The target is the Helicobacter protein annotated as "bacterial surface protein 26-residue".

Target sequence: MSKKIYKPQTKEELENLVNDESIHLGDIDTSAIDYMAFLFRDSTRKDFSGIESWDVSNVTNMGYMFSGAKFFNADISKWNVSKVTYMGYMFENAKSFNQPLNSWDVSNVTIMAYMFSGAKSFNQPLDSWDTSNVTNMAGMFGDATSFNQPLESWDISNVEYIAYMLSGAESFNQSLESWNLTIRERKICFG

Starting minibinder sequence: MTKEERERLKRYYKRLKAAYYAVDNIRLEILASDDGSEELVVKLKEIEDKLTDAQEEIADKLYD

The predicted pose of the binder on its target:
């Protein structure tokens, strides 16, 4: 049985705990928290050990959670993200991040805009993701210079915003023919 | 199109793209927030649509 020391009841209590670097992240019971947007935005923390054990099953919003967290690279593949609806900017400029995410249930996510923008080390398969509810993929892999994974399996039928989705993704070399993008859509996607 | 004209259009495209990112960053941050303003989100979306229109016009000249 894992023993947790702290059980924050509000986002503010959780923020205070994570900003105190004397507190080990694994000692925090996050199960009462439903909002984690911005939590580690621009964090200079180098040691994220213990975050793997967080219960995020009630979280609905992870927007910007690791945006600019340049040392973040913990294995969060086991997180239950099935209630999350917002993942915009989640790993934006998380320059060290490269962990498996293909097991995530993202079927309730509607916003993935800029999710991996500037995540220069990221190159993990995402082809199992159910993207059918996503409406916004603008900038999703912008300047994700290492990313080169198949995306053709994605359902993009509800995507309204695709501008710059792959702009500056210099290693990307996968077919997107199944998406049936118009010439204009393709130009702005890679723009 | 001259080489100088082409390079000028590429700079304009880059600047419009930066403006789009700045506006979209604000709009999406509001949407991620618990206390966001729906009125401002609508206004920012309208600005983004105009920026995209301008970028497509330049891209048509550059990339045929």

All structures and binding outcomes here are computed predictions, with no experimental measurement behind them.

## Trial 1: positions 32 and 55

The Ala32→Leu/Gln55→Ile variant is predicted to bind worse than the starting design, which is the template until a variant surpasses it. Binder Ala32 nestles against target Phe38, Tyr64 and Tyr86, while its backbone hydrogen-bonds to target Tyr35 and Asn61. Binder Gln55 hydrogen-bonds to target Tyr164. The variant cannot be placed reliably, but leucine may crowd the aromatic cluster.

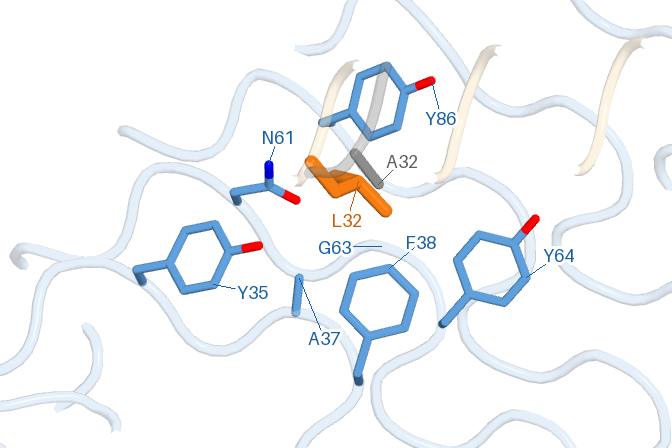
Ala32→Leu, with the old side chain gray, the new one orange, and target residues including Phe38, Tyr64 and Tyr86 blue. Only one of the repeated predictions is pictured each time, with dashes for its possible hydrogen bonds; some don't hold up in repeat predictions, and the text doesn't count them.

## Trial 2: positions 32 and 45

Per the model, Ala32→Ile/Lys45→Leu probably impairs recognition of the target. No dependable binding geometry emerges. Isoleucine again adds bulk at position 32, and leucine cannot make binder Lys45's hydrogen bond to target Tyr161; either change could be responsible.

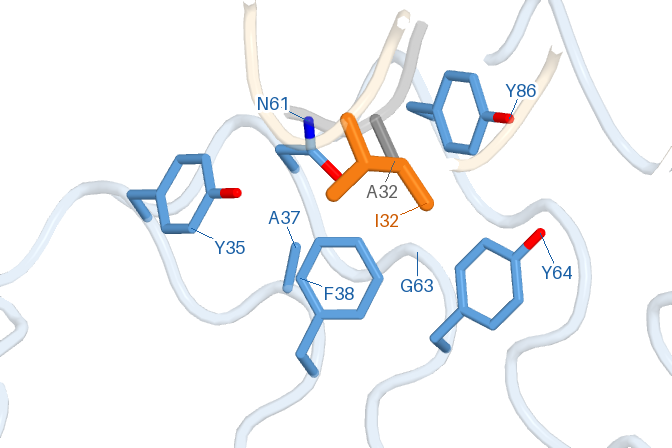
Ala32→Ile, overlaid on the template's pose beside target Phe38, Tyr64 and Tyr86.

## Trial 3: positions 34 and 56

Once Asp34→Met/Glu56→Met is made, the modelled interaction is undermined. Binder Asp34 rests on target Tyr35, and binder Glu56 forms a salt bridge with target Arg184 while touching Ile188. The new contacts are uncertain, but losing that charge pair is a plausible cost.

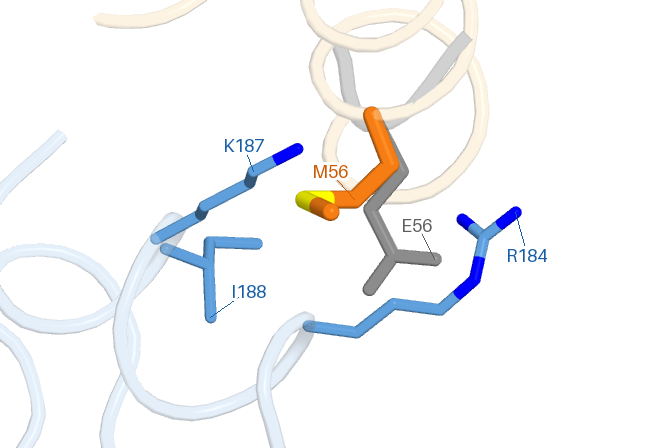
Glu56→Met, overlaid on the template's pose beside target Arg184, Lys187 and Ile188.

## Trial 4: positions 28, 31 and 34

The set Leu28→Phe/Leu31→Pro/Asp34→Pro is computed to underperform the template. Binder Leu28 lies against target Tyr89 and Tyr114, and binder Leu31 against target Tyr86. The variant's placement is unresolved. Proline lacks a backbone amide hydrogen, so at position 31 it may distort the helix presenting these contacts.

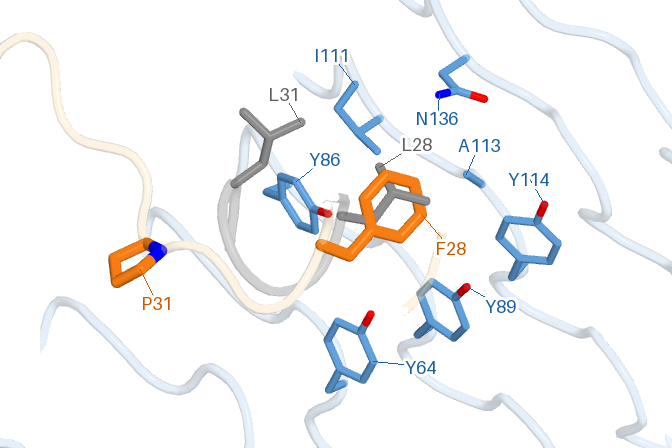
Leu28→Phe/Leu31→Pro, overlaid on the template's pose beside target Tyr86, Tyr89 and Tyr114.

## Trial 5: positions 32 and 63

If Ala32→Ser/Tyr63→Asp is introduced, binding is expected to suffer. Binder Tyr63 only grazes target Lys187, whereas binder Ala32 sits among aromatic rings. Serine is small, so its polarity may be the difficulty, although without a reliable complex neither substitution can be singled out.

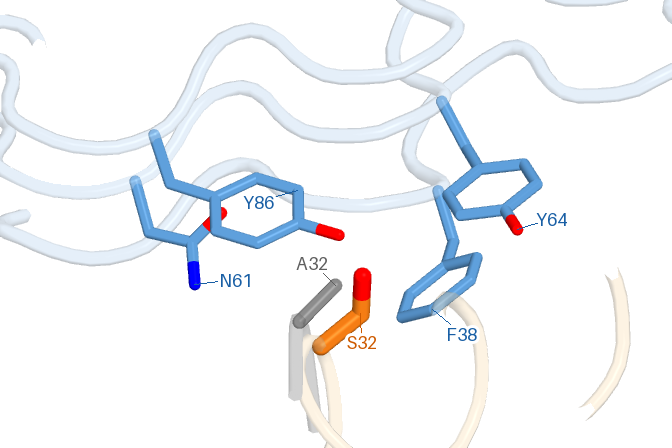
Ala32→Ser, overlaid on the template's pose beside target Phe38, Asn61, Tyr64 and Tyr86.

## Trial 6: positions 32, 55 and 63

The Ala32→Ile/Gln55→Met/Tyr63→Asp variant is predicted to bind worse. Its contacts are undefined, though methionine is a poor replacement for the amide that bonds to target Tyr164. Every variant lacking binder Ala32 has fallen behind, suggesting a snug, nonpolar site, but each carries other substitutions too.

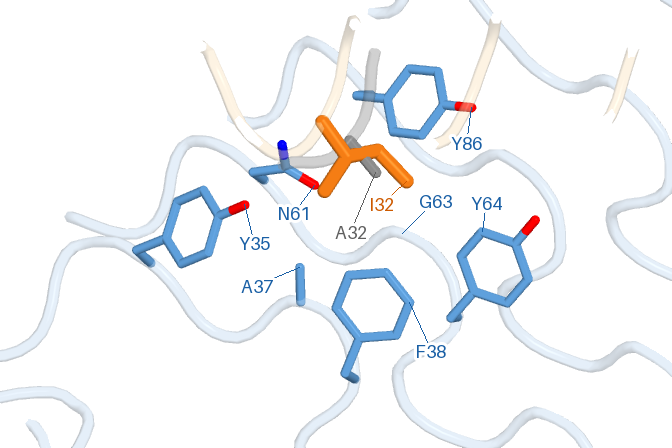
Ala32→Ile among target Tyr35, Phe38, Asn61, Tyr64 and Tyr86.

## Trial 7: positions 34 and 52

According to the model, Asp34→Asn/Thr52→Trp probably weakens recognition. Asparagine roughly preserves the shape that meets target Tyr35. Binder Thr52 merely brushes target Ile188, and a bulky indole may not fit there, but the variant is too uncertainly positioned to confirm this.

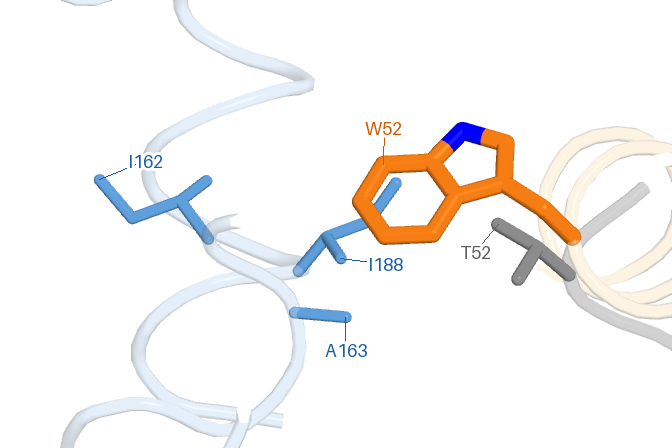
Thr52→Trp near target Ile162, Ala163 and Ile188.

## Trial 8: positions 25 and 34

With Asn25→Arg/Asp34→Met in place, the predicted interaction is strengthened. Binder Asn25 hydrogen-bonds to target Tyr89; arginine gives up that bond, still lies along the ring, and reaches target Glu92 to form a salt bridge. This pairing may outweigh repulsion from nearby target Arg41. Binder Met34 keeps the contact with target Tyr35 using a more hydrophobic side chain, and may also contribute. Both substitutions enter the template.

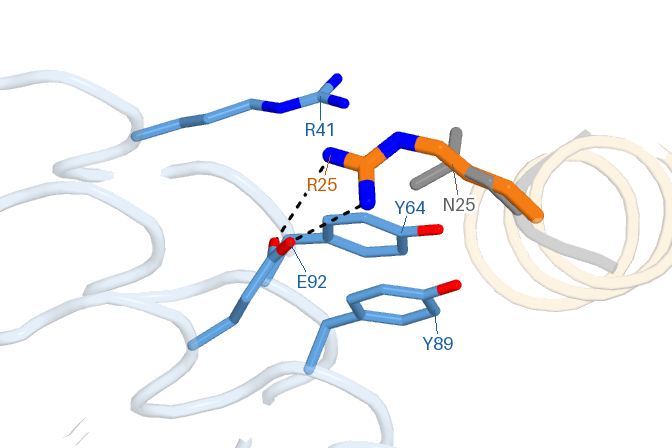
Asn25→Arg with target Arg41, Tyr64, Tyr89 and Glu92.

## Trial 9: positions 17, 20 and 33

The set Lys17→Trp/Tyr20→Met/Ser33→Phe falls far below the new template in predicted binding. Binder Lys17 hydrogen-bonds to target Ser167 and the Gly191 backbone, and binder Tyr20 covers target Ala163 and Tyr164. Binder Ser33 just skims target Tyr35 and Phe38. No trustworthy complex results, perhaps because the lysine's polar anchor and the tyrosine's flat face disappear together.

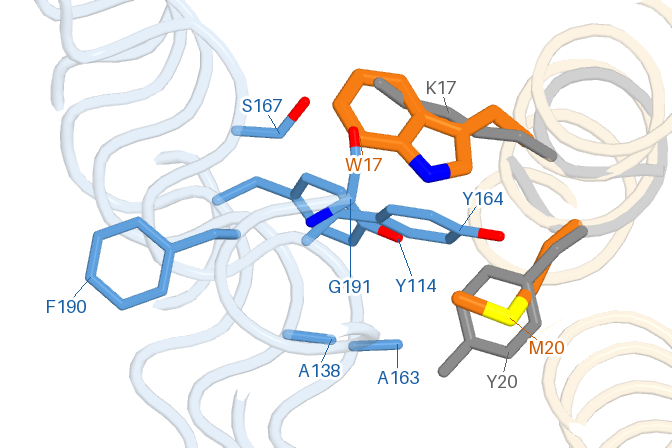
Lys17→Trp/Tyr20→Met, overlaid on the template's pose beside target Ala163, Tyr164, Ser167 and Gly191.

## Trial 10: positions 31 and 45

If Leu31→Ile/Lys45→Glu is introduced, expected binding stays about the same. Isoleucine retains leucine's contact with target Tyr86. Binder Glu45 loses the hydrogen bond to target Tyr161 and hardly reaches it, suggesting that this bond is dispensable here. The template is unchanged.

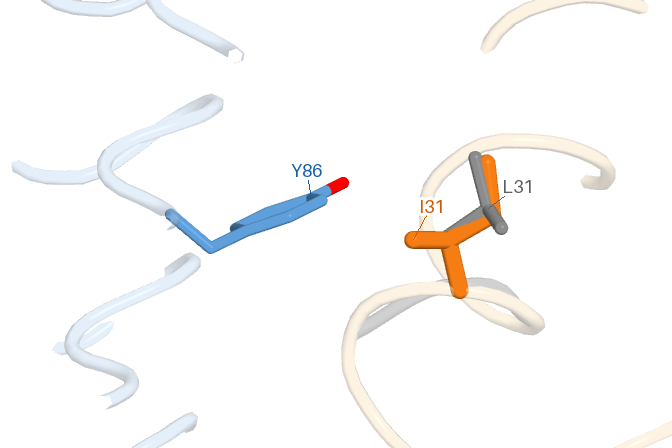
Leu31→Ile beside target Tyr86.

## Trial 11: positions 27 and 56

The Arg27→His/Glu56→Gln variant is computed to bind worse. In the template, Arg27 lightly touches target Asn136 and Tyr161, while Glu56 leans on target Arg184. The new arrangement is unclear, but as in trial 3, removing a negative charge beside that arginine may be costly.

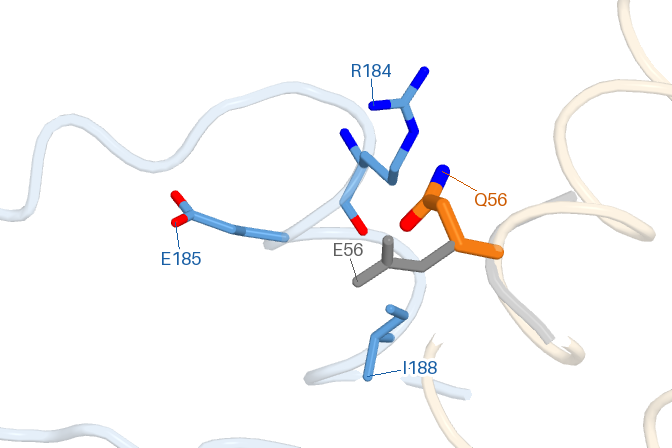
Glu56→Gln, overlaid on the template's pose beside target Arg184, Glu185 and Ile188.

## Trial 12: positions 20, 28 and 34

Per the model, Tyr20→Phe/Leu28→Gln/Met34→Ser probably impairs recognition. Binder position 20 keeps its ring, but polar side chains replace the leucine against target Tyr89 and Tyr114 and the methionine against target Tyr35. Lost hydrophobic contact is a reasonable inference, though the variant has no well-defined placement.

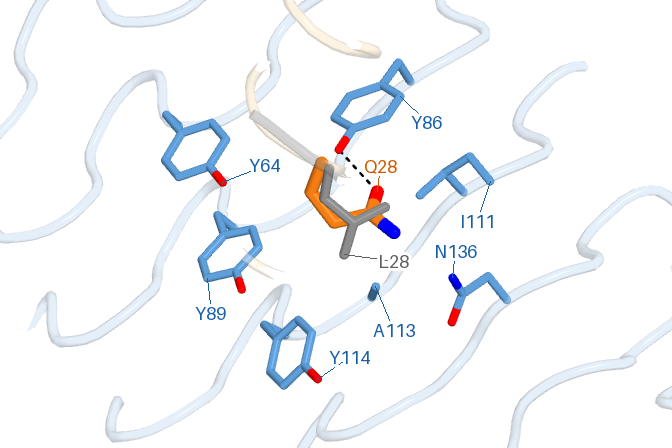
Leu28→Gln among target Tyr86, Tyr89, Ala113 and Tyr114.

## Trial 13: positions 45 and 49

Once Lys45→Thr/Asp49→Ser is made, the modelled interaction is severely undermined. Threonine is probably too short to reach target Tyr161, yet trial 10 tolerates losing most of that contact, and binder Asp49 has no steady partner on the target. The variant's geometry is unresolved, and the old contacts do not explain so large a drop.

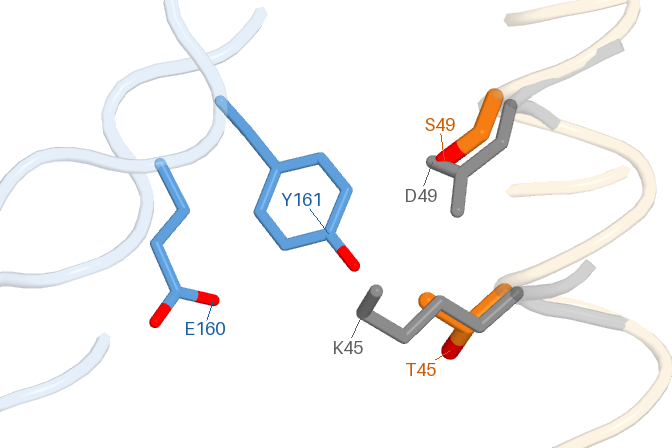
Lys45→Thr/Asp49→Ser, overlaid on the template's pose beside target Glu160 and Tyr161.

## Trial 14: positions 13, 57 and 59

The set Tyr13→His/Glu57→Asp/Ala59→Leu is predicted to outperform the template. Binder His13 retains the contact with target Gly191, and binder Asp57 gains a faint one with target Arg184. Where alanine scarcely reaches target Lys187, binder Leu59 fits against both it and target Ile188. That added nonpolar contact is a plausible benefit, although it is not tested alone. All three substitutions are carried forward.

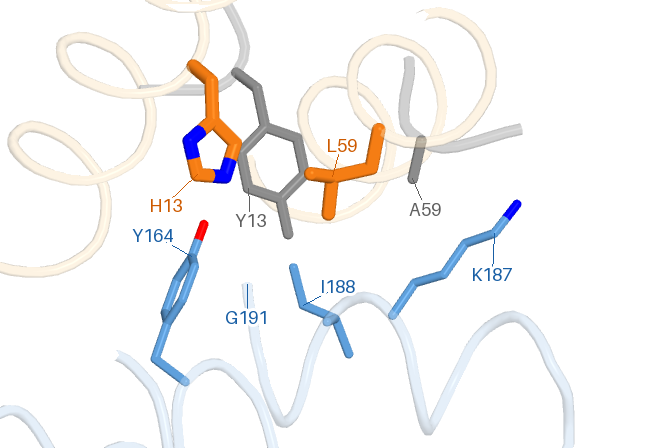
Tyr13→His/Ala59→Leu with target Tyr164, Lys187, Ile188 and Gly191.

## Trial 15: positions 34 and 57

If Met34→Val/Asp57→Asn is introduced, the forecast is weaker binding. Binder Met34 now only brushes target Tyr35 and Asn61, and valine engages that tyrosine more fully. Binder Asn57, however, loses the light contact with target Arg184. Removing another negative charge from this basic patch may outweigh the closer packing.

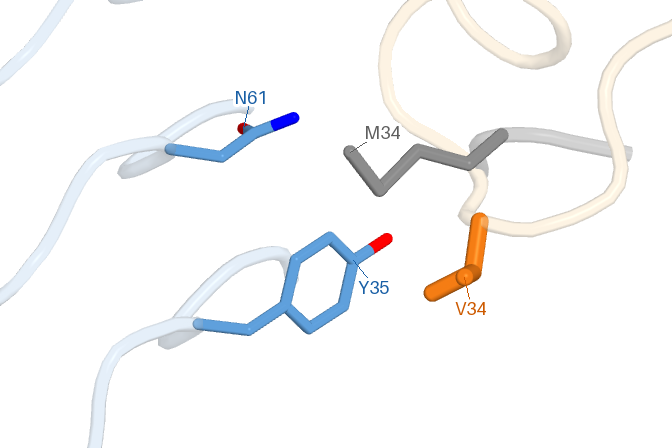
Met34→Val beside target Tyr35 and Asn61.

## Trial 16: positions 45 and 55

The Lys45→Gln/Gln55→Leu variant is predicted to bind far better. Binder Gln45 preserves both hydrogen bonding and packing with target Tyr161, without lysine's charge. Binder Leu55 stays against target Tyr164 but gives up the hydrogen bond to it and the contact with target Ile188. Meanwhile, binder His13 gains a hydrogen bond to that tyrosine, and binder Tyr63 gains a backbone hydrogen bond to target Lys187.

Target Tyr164 may be better served by two partners, one nonpolar and one polar, though the substitutions' effects cannot be separated. Both join the template.

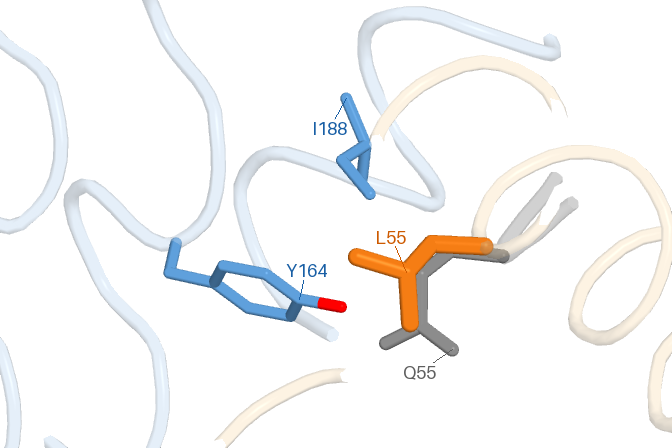
Gln55→Leu beside target Tyr164 and Ile188.

## Trial 17: positions 21 and 28

In the model, Tyr21→Leu/Leu28→His probably weakens recognition. Binder Tyr21 spans target Tyr114 and Tyr164, whereas leucine reaches only the former. Binder His28 adds a hydrogen bond to target Tyr86 and a contact with target Ala113, but binder Tyr63 loses its backbone bond to target Lys187. The additions apparently fail to repay these losses and the likely cost of burying a polar ring.

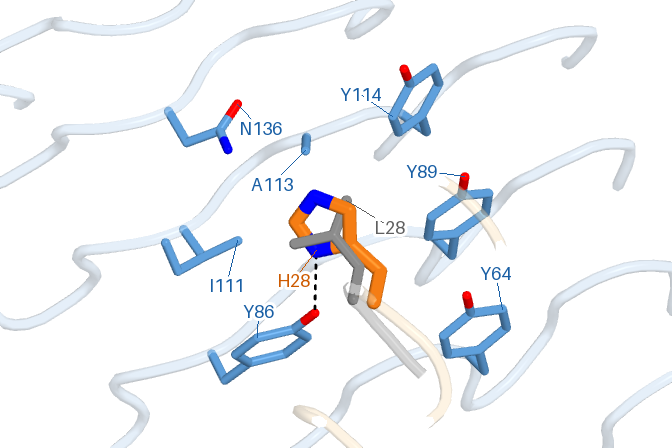
Leu28→His among target Tyr86, Tyr89, Ala113 and Tyr114.

## The resulting design

The best design is the template from trial 16, predicted to bind far better than the start. It carries Tyr13→His/Asn25→Arg/Asp34→Met/Lys45→Gln/Gln55→Leu/Glu57→Asp/Ala59→Leu.

Final sequence: MTKEERERLKRYHKRLKAAYYAVDRIRLEILASMDGSEELVVKLQEIEDKLTDALEDILDKLYD

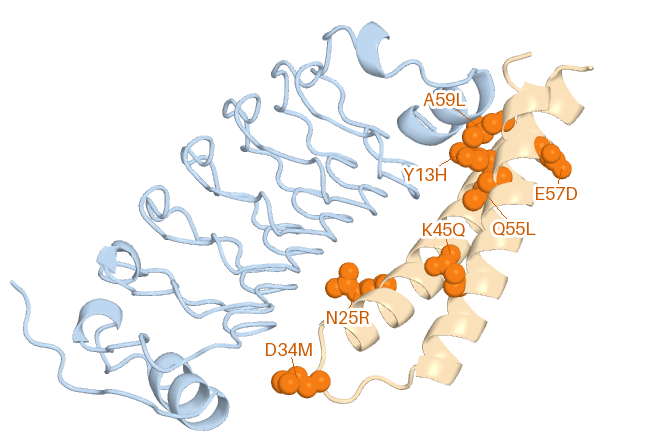
The final complex, with the target pale blue, the binder pale orange, and side chains that differ from the start as orange spheres.

The predictions favor a first helix that covers the target's tyrosine-rich loops, with aromatic rings at binder positions 20 and 21, aliphatic side chains at 28 and 31, and a small alanine at 32, followed by methionine at loop position 34. Polar pairs accompany this packing: binder His13, Lys17, Asp24, Arg25 and Glu29 meet target Tyr164, Ser167, Tyr114, Glu92 and Arg41, respectively.

On the binder's second helix, they favor glutamine at 45 for target Tyr161, leucines at 55 and 59 for target Tyr164 and Ile188, and acidic residues at 56, 57 and 60 facing target Arg184 and Lys187. Because substitutions always come in groups, these preferences remain inferences. On the same evidence, the predictions argue against bulk or polarity at 32, proline at 31, polar residues at 28, losing the lysine at 17 or the rings at 20 and 21, and neutralizing the acids beside target Arg184.